Researcher: The target is a diguanylate cyclase from Gammaproteobacteria.

Target sequence: MEHQLHSGTAKLTLVEGGRHTEINYGKANSKATANVFARLPSILQTTLMLEELLGLFQEQTQPILAFDSFHFLHQGVYQVDSDTAHHHRCHYKLEMNGTYLGDLTLTRRHKFSDSDIKLLEDLLCLLVYPIRNCLLYRQALSSALKDNLTGLGNRSAYETNLTREIDIARRHQTPLSLLVMDIDNFKNINDSYGHNSGDRALKVVADTVVQALRLSDACYRFGGEEFTILLGNTDIKAARLVAERIRIAVSQILCNDGKQNFSFTASLGIAQLHQREQGYHLFERADMALYQAKQTGRNLTVCAPSPAQV

Starting binder: SLDEELRSFEEAVRRLFEEHGFSRALFEKVMEIATSAFRSIQHVRFIRTVENDDGKRFEHILEVEF

Predicted complex (target, then binder):
Amino acid sequence: MEHQLHSGTAKLTLVEGGRHTEINYGKANSKATANVFARLPSILQTTLMLEELLGLFQEQTQPILAFDSFHFLHQGVYQVDSDTAHHHRCHYKLEMNGTYLGDLTLTRRHKFSDSDIKLLEDLLCLLVYPIRNCLLYRQALSSALKDNLTGLGNRSAYETNLTREIDIARRHQTPLSLLVMDIDNFKNINDSYGHNSGDRALKVVADTVVQALRLSDACYRFGGEEFTILLGNTDIKAARLVAERIRIAVSQILCNDGKQNFSFTASLGIAQLHQREQGYHLFERADMALYQAKQTGRNLTVCAPSPAQV
Amino acid sequence: SLDEELRSFEEAVRRLFEEHGFSRALFEKVMEIATSAFRSIQHVRFIRTVENDDGKRFEHILEVEF
Repeated sequence: MEHQLHSGTAKLTLVEGGRHTEINYGKANSKATANVFARLPSILQTTLMLEELLGLFQEQTQPILAFDSFHFLHQGVYQVDSDTAHHHRCHYKLEMNGTYLGDLTLTRRHKFSDSDIKLLEDLLCLLVYPIRNCLLYRQALSSALKDNLTGLGNRSAYETNLTREIDIARRHQTPLSLLVMDIDNFKNINDSYGHNSGDRALKVVADTVVQALRLSDACYRFGGEEFTILLGNTDIKAARLVAERIRIAVSQILCNDGKQNFSFTASLGIAQLHQREQGYHLFERADMALYQAKQTGRNLTVCAPSPAQV
Repeated sequence: SLDEELRSFEEAVRRLFEEHGFSRALFEKVMEIATSAFRSIQHVRFIRTVENDDGKRFEHILEVEF
């Protein structure tokens, strides 16, 4: 079986001691094997979710090569799982353009024979294009959701996760609160100390907010100097305590432009999600509270009023 | 062809975004990034480390060039 190619031939090579050996992946050893090789390429094009792809691969290959799990690890530490401690493993480092991306691990209770490994590697030839597509999608989505300056989630990440957090809060009947924060007089920072100093201030603010939050909380750069913070399982009273902790921590930041120190403050608006409220309305209430904080002197936290009459 | 692969990839992303209700702005940004990266990918490797009876280690590399 051969892959269709653009600028050349897709080939698989085996390297032992610096030698390259091309693998012929067109051979079928049984009717069941031939059937899997014929069907697998189209099935593997049905998803861009890497875990689903590996599940489909595992499901479709069971008749000819059984294994219990197939995982991709992007970072070096995989789960410490007692169930996998006694399993036999096949482990592949995955590289794209010479860059290490992670590890593929297949496990099962029975040893992989040499013929099992040969069959597996023939099947992996069919996984190359689908894996590339899944990894490309994952990387593009991750980049599209990140603010390059601060490393926080961007506005798109906020909007996506707000929908999820509202669904979680409603399903479990738990409170959800939103903070909207703006750096006070940020234009003056840029004007007085330069745009590099403004960028540094944004980075230090981002780090300061993250340090004030629990792991389950999330902060996003919504705009130029504007941040949003989602607090799961958090009512307005608890959200006010978190907002005040953040406000005070930001006021204590000391930045330096290479010649002189400077400091700044932030203002925050807070709203708690109400029954049947949509995410855009929750944001609007928090944003109006932020506006009020700015109008009444800045360096303040304001809670949105209760909508009991609305 | 590469153009055919990109069209197939774009359709898969569009279907996923419609299923999850992701915004059009996010879709367009994802496709911009992915299209640029898609054209730069030349090699994918699966690398398995093997140890022989003498304890010497070597690598089995499955490499695909696009």

Modeller: All structures and binding effects here are computed predictions, plausible but unmeasured.

Researcher: What happens to binding when the binder carries E4N/F38A?

Modeller: It probably stays level, so the starting design remains the parent sequence. Binder position 4, in the first helix, has no lasting contact either way. In the second helix, alanine 38 keeps target L136 but loses R132, suggesting that the aromatic ring is dispensable.

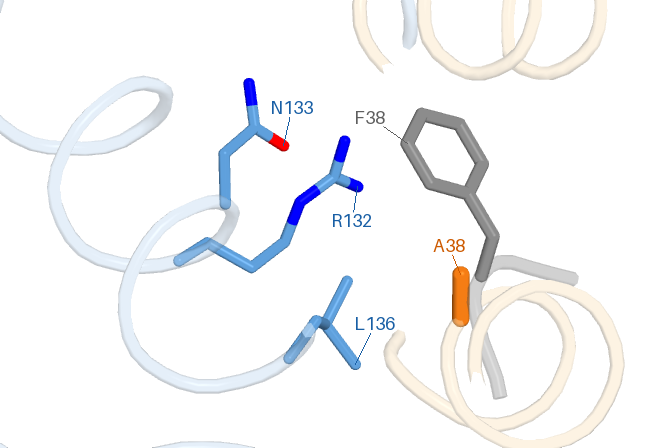
Binder F38A near target R132, N133 and L136, with the old side chain gray, the new one orange and target residues blue. Each close-up shows one of several predicted models, with close polar atoms joined by dashes; some don't hold up in repeat predictions, and the text doesn't count them.

Researcher: Is binding lower or higher after F9Y/E63Y?

Modeller: Lower, by prediction, so neither swap is kept. In the first helix, tyrosine 9 hydrogen-bonds to the backbone of target N133 and Y137 but loses L136. Binder position 63, on the second strand, gives up faint contacts around target K11 to T13. The hydroxyl at 9 may suit its largely nonpolar surroundings poorly, though either swap could be responsible.

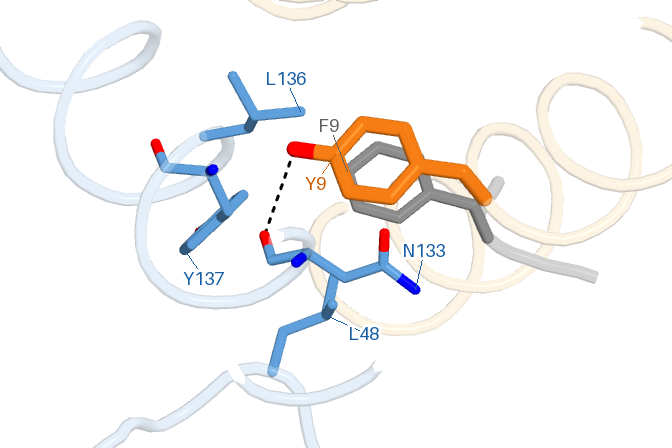
Binder F9Y with target L48, N133, L136 and Y137.

Researcher: Would you classify A12V/A34Y as affinity-enhancing, affinity-reducing or neutral?

Modeller: Strongly affinity-reducing in the prediction, and the parent sequence stands. Valine 12, in the first helix, keeps target L48 and adds T47. Tyrosine 34, in the second, keeps target L136 and hydrogen-bonds to N133, but binder F9, V13 and L16 each lose a nonpolar contact. A ring replacing a methyl group may crowd the helices, although this step doesn't isolate it.

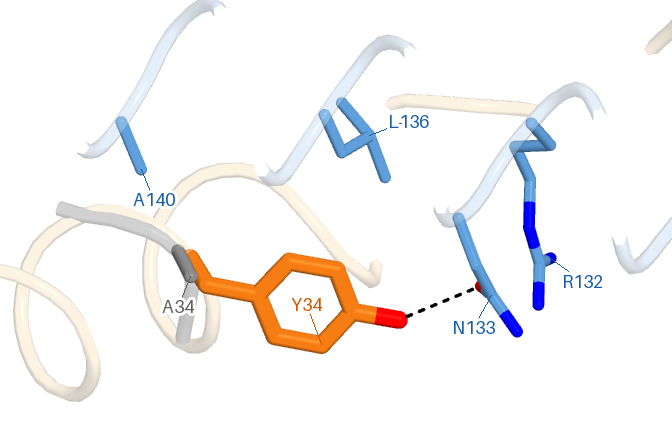
Binder A34Y with target R132, N133, L136 and A140.

Researcher: True or false: F22Y/F66R changes binding very little compared with the parent sequence.

Modeller: False; predicted binding improves, and both swaps enter the parent sequence. Binder loop residue 22 only grazes target Y137 and T160 as phenylalanine, but settles against T160 as tyrosine. At the binder's tail, arginine 66 keeps target Y129, loses the packing against V128 and R132, and brings a like charge near R132. That hardly looks favorable, so the contacts don't fully explain the gain.

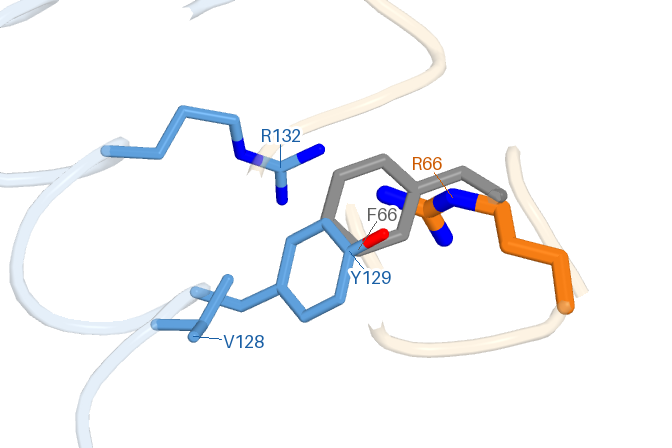
Binder F66R with target V128, Y129 and R132.

Researcher: Is L26A/Q42I likely to gain or lose affinity?

Modeller: Likely neither; predicted affinity holds, and the parent sequence is unchanged. Shortening binder L26, in the second helix, removes most of its contact with target A144 and L145. Binder loop residue 42 trades a backbone hydrogen bond to target N97 for packing against Y129 and R132. Losses and gains may cancel.

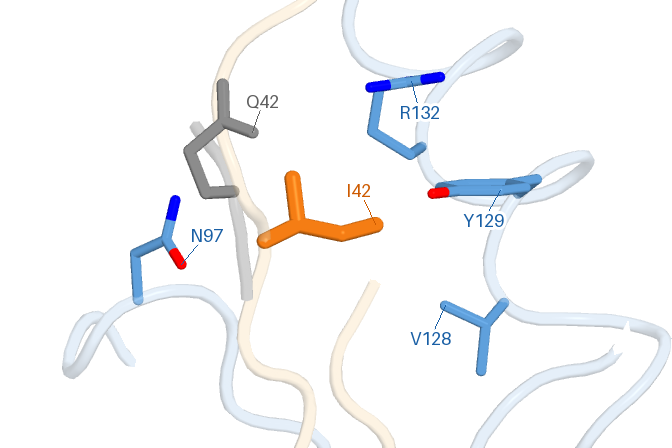
Binder Q42I with target N97, V128, Y129 and R132.

Researcher: Is F46H/H60F predicted to bind more strongly?

Modeller: No, it is predicted to bind far more weakly, and is discarded. In the parent sequence, F46 on the first strand nestles among target Y92, L94, L104, V128 and I131, while H60 on the second meets target L14. The variant cannot be placed reliably, so its contacts are unknown. A polar histidine in that greasy pocket is a plausible cause, but H60F may contribute.

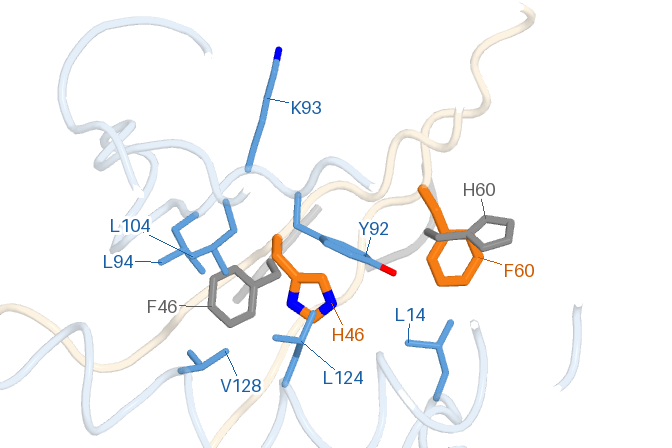
Binder F46H/H60F with target L14, Y92, L94, L104 and V128.

Researcher: What happens to binding with A12I/E59K?

Modeller: It is expected to stay level, so neither swap is carried forward. Isoleucine 12 extends from target L48 to T46 and T47, while binder V13 loses its own contact with L48. On the second strand, binder E59 only skims target V15 and E16, and lysine finds no stable partner, which may be why reversing the charge matters little.

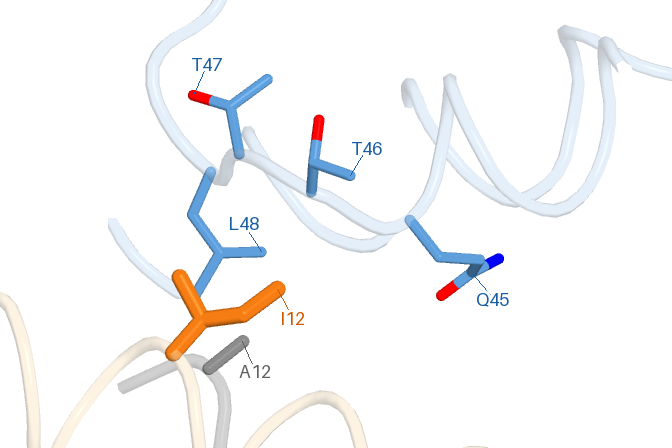
Binder A12I with target Q45, T46, T47 and L48.

Researcher: Is binding lower or higher after E5D/V30K?

Modeller: Lower, as modelled, so the parent sequence stays. The shorter aspartate at binder position 5, in the first helix, loses the salt bridge to target R132. In the second helix, V30 lies against target Y137, A140 and L141, whereas lysine hydrogen-bonds to S143 and N148, and the binder shifts. Both the broken bridge and a charge on a nonpolar patch could cost binding.

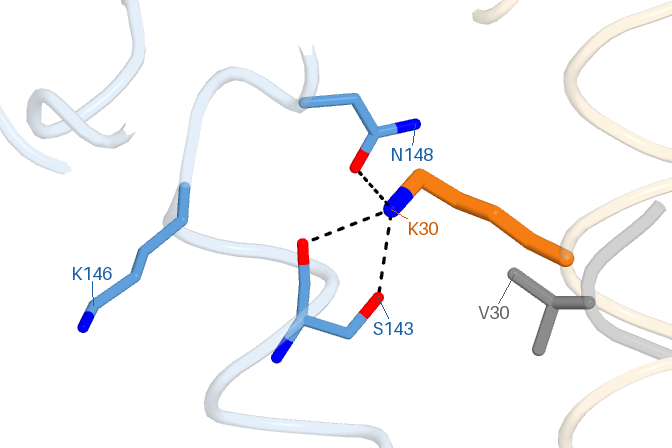
Binder V30K with target S143, K146 and N148, the old binder overlaid on the new pose.

Researcher: How would you classify S40E/V64F: enhancing, reducing or neutral?

Modeller: Neutral for predicted affinity, and not adopted. Binder position 40, ending the second helix, bonds to target N97 through its backbone, which glutamate does too. On the second strand, phenylalanine 64 stays against target Y129 but loses the backbone hydrogen bond to it, and exchanges C125 and V128 for A10 and L126, apparently an even trade.

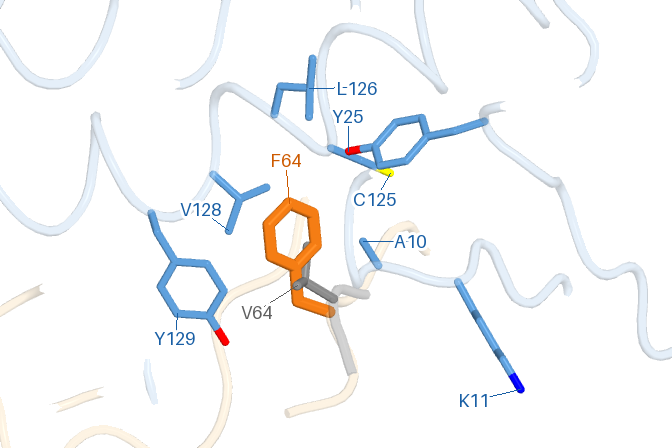
Binder V64F with target A10, C125, L126, V128 and Y129.

Researcher: True or false: F38I/F46I makes very little difference to binding.

Modeller: False; computed binding improves, and this becomes the parent sequence. Isoleucine 38 keeps target L136 and releases R132. Isoleucine 46 keeps target Y92 and V128, swapping L94, L104 and I131 for L124. In the first helix, binder E5 and S8 gain hydrogen bonds to target N133 and Q45, respectively, and binder L16 reaches target L48. Smaller nonpolar side chains may let the binder seat better, though neither swap can take the credit alone.

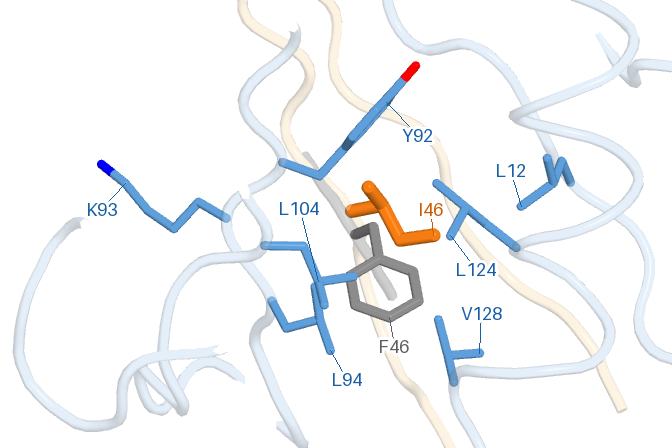
Binder F46I with target Y92, L94, L104, L124 and V128.

Researcher: Would S8E/R45N gain or lose affinity?

Modeller: Probably neither; modelled affinity holds, and so does the parent sequence. Binder position 8 loses its hydrogen bond to target Q45. On the first strand, asparagine 45 gives up the salt bridge to target E95 but preserves their backbone pairing, which may be the more important link.

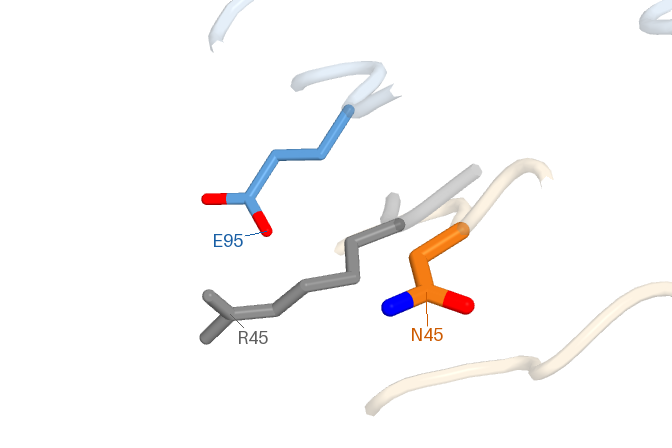
Binder R45N with target E95.

Researcher: Is I46L/V50M predicted to bind more strongly?

Modeller: No, it appears comparable, and the swaps are set aside. Leucine 46 retains target Y92, L124 and V128 and adds L94, so the pocket seems to accept either aliphatic shape. Binder position 50, further along that strand, has no persistent contact as valine or methionine.

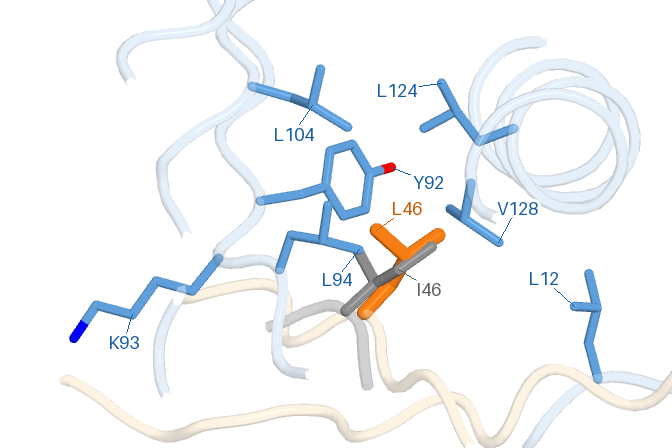
Binder I46L with target Y92, L94, L124 and V128.

Researcher: What does A12Q/R66I do to binding?

Modeller: Predicted binding stays level, leaving the parent sequence as it is. Glutamine 12 keeps target L48 and adds Q45. Isoleucine 66 still rests on target Y129 and removes the like charge beside R132. This step suggests that a positive charge at the binder's tail is not essential.

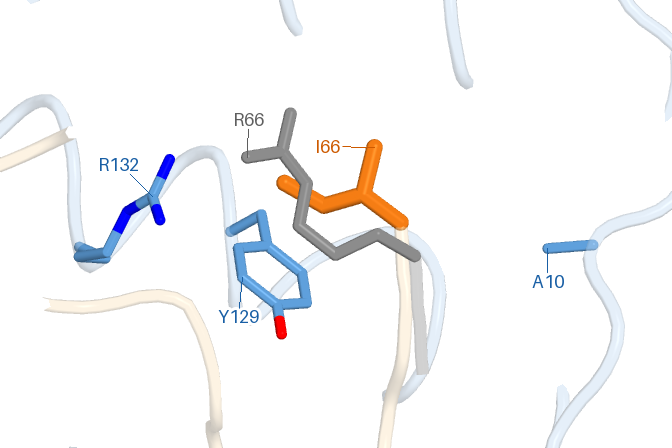
Binder R66I with target A10, Y129 and R132.

Researcher: Is binding lower or higher after R48M/E65D?

Modeller: Lower in the prediction, so both swaps are dropped. On the first strand, methionine 48 still touches target Y92 and E121 and adds I117, but cannot form arginine's salt bridge to E121. On the second, aspartate 65 loses the backbone pairing and packing with target K11, merely brushing Y129. The binder shifts, and either lost anchor could explain it.

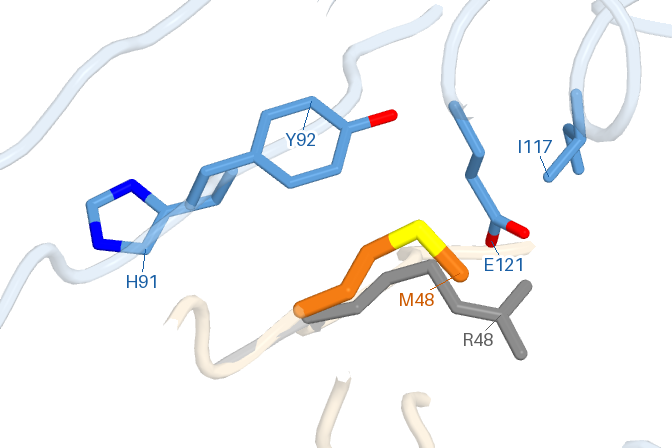
Binder R48M with target H91, Y92, I117 and E121.

Researcher: Which design comes out best overall?

Modeller: The one carrying F22Y/F38I/F46I/F66R, which is predicted to bind better than the start and has a confidently modelled interface.

Final binder: SLDEELRSFEEAVRRLFEEHGYSRALFEKVMEIATSAIRSIQHVRIIRTVENDDGKRFEHILEVER

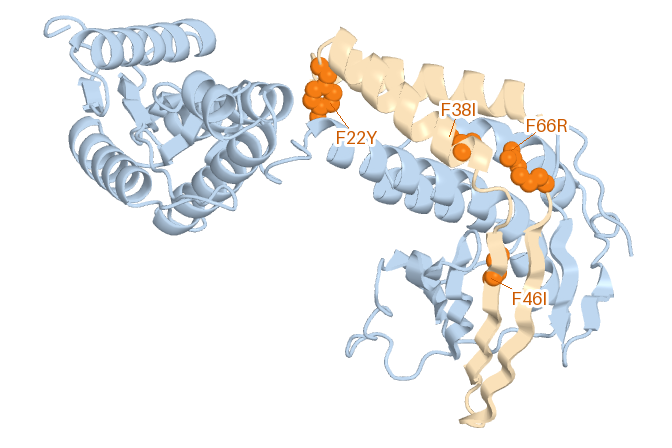
The whole final complex, with the target pale blue, the binder pale orange and side chains that differ from the start as orange spheres.

Researcher: What does this target want from a binder?

Modeller: The predictions favor a nonpolar helical face alongside paired strands. Binder F9, V13 and L16 cover target L48 and Y137, while binder V30 and I33 follow the target helix from Y137 to A144. The binder's first strand pairs backbones with target H91, K93 and E95, and its second with target K11, T13 and V15.

At binder position 46, they favor a hydrophobic side chain, with isoleucine and leucine comparable. Isoleucine suits 38, and tyrosine 22 with arginine 66 is a favorable pair. The salt bridges from binder E5 to target R132 and binder R48 to target E121 look worth keeping, as does binder E65. Binder positions 12, 40, 45, 59 and 66 appear more tolerant.

The predictions argue against a bulky ring at binder position 34, histidine at 46, lysine at 30 and an added hydroxyl at 9, though each warning is inferred from a paired swap. They also show that new hydrogen bonds need not help when they come at the expense of nonpolar packing.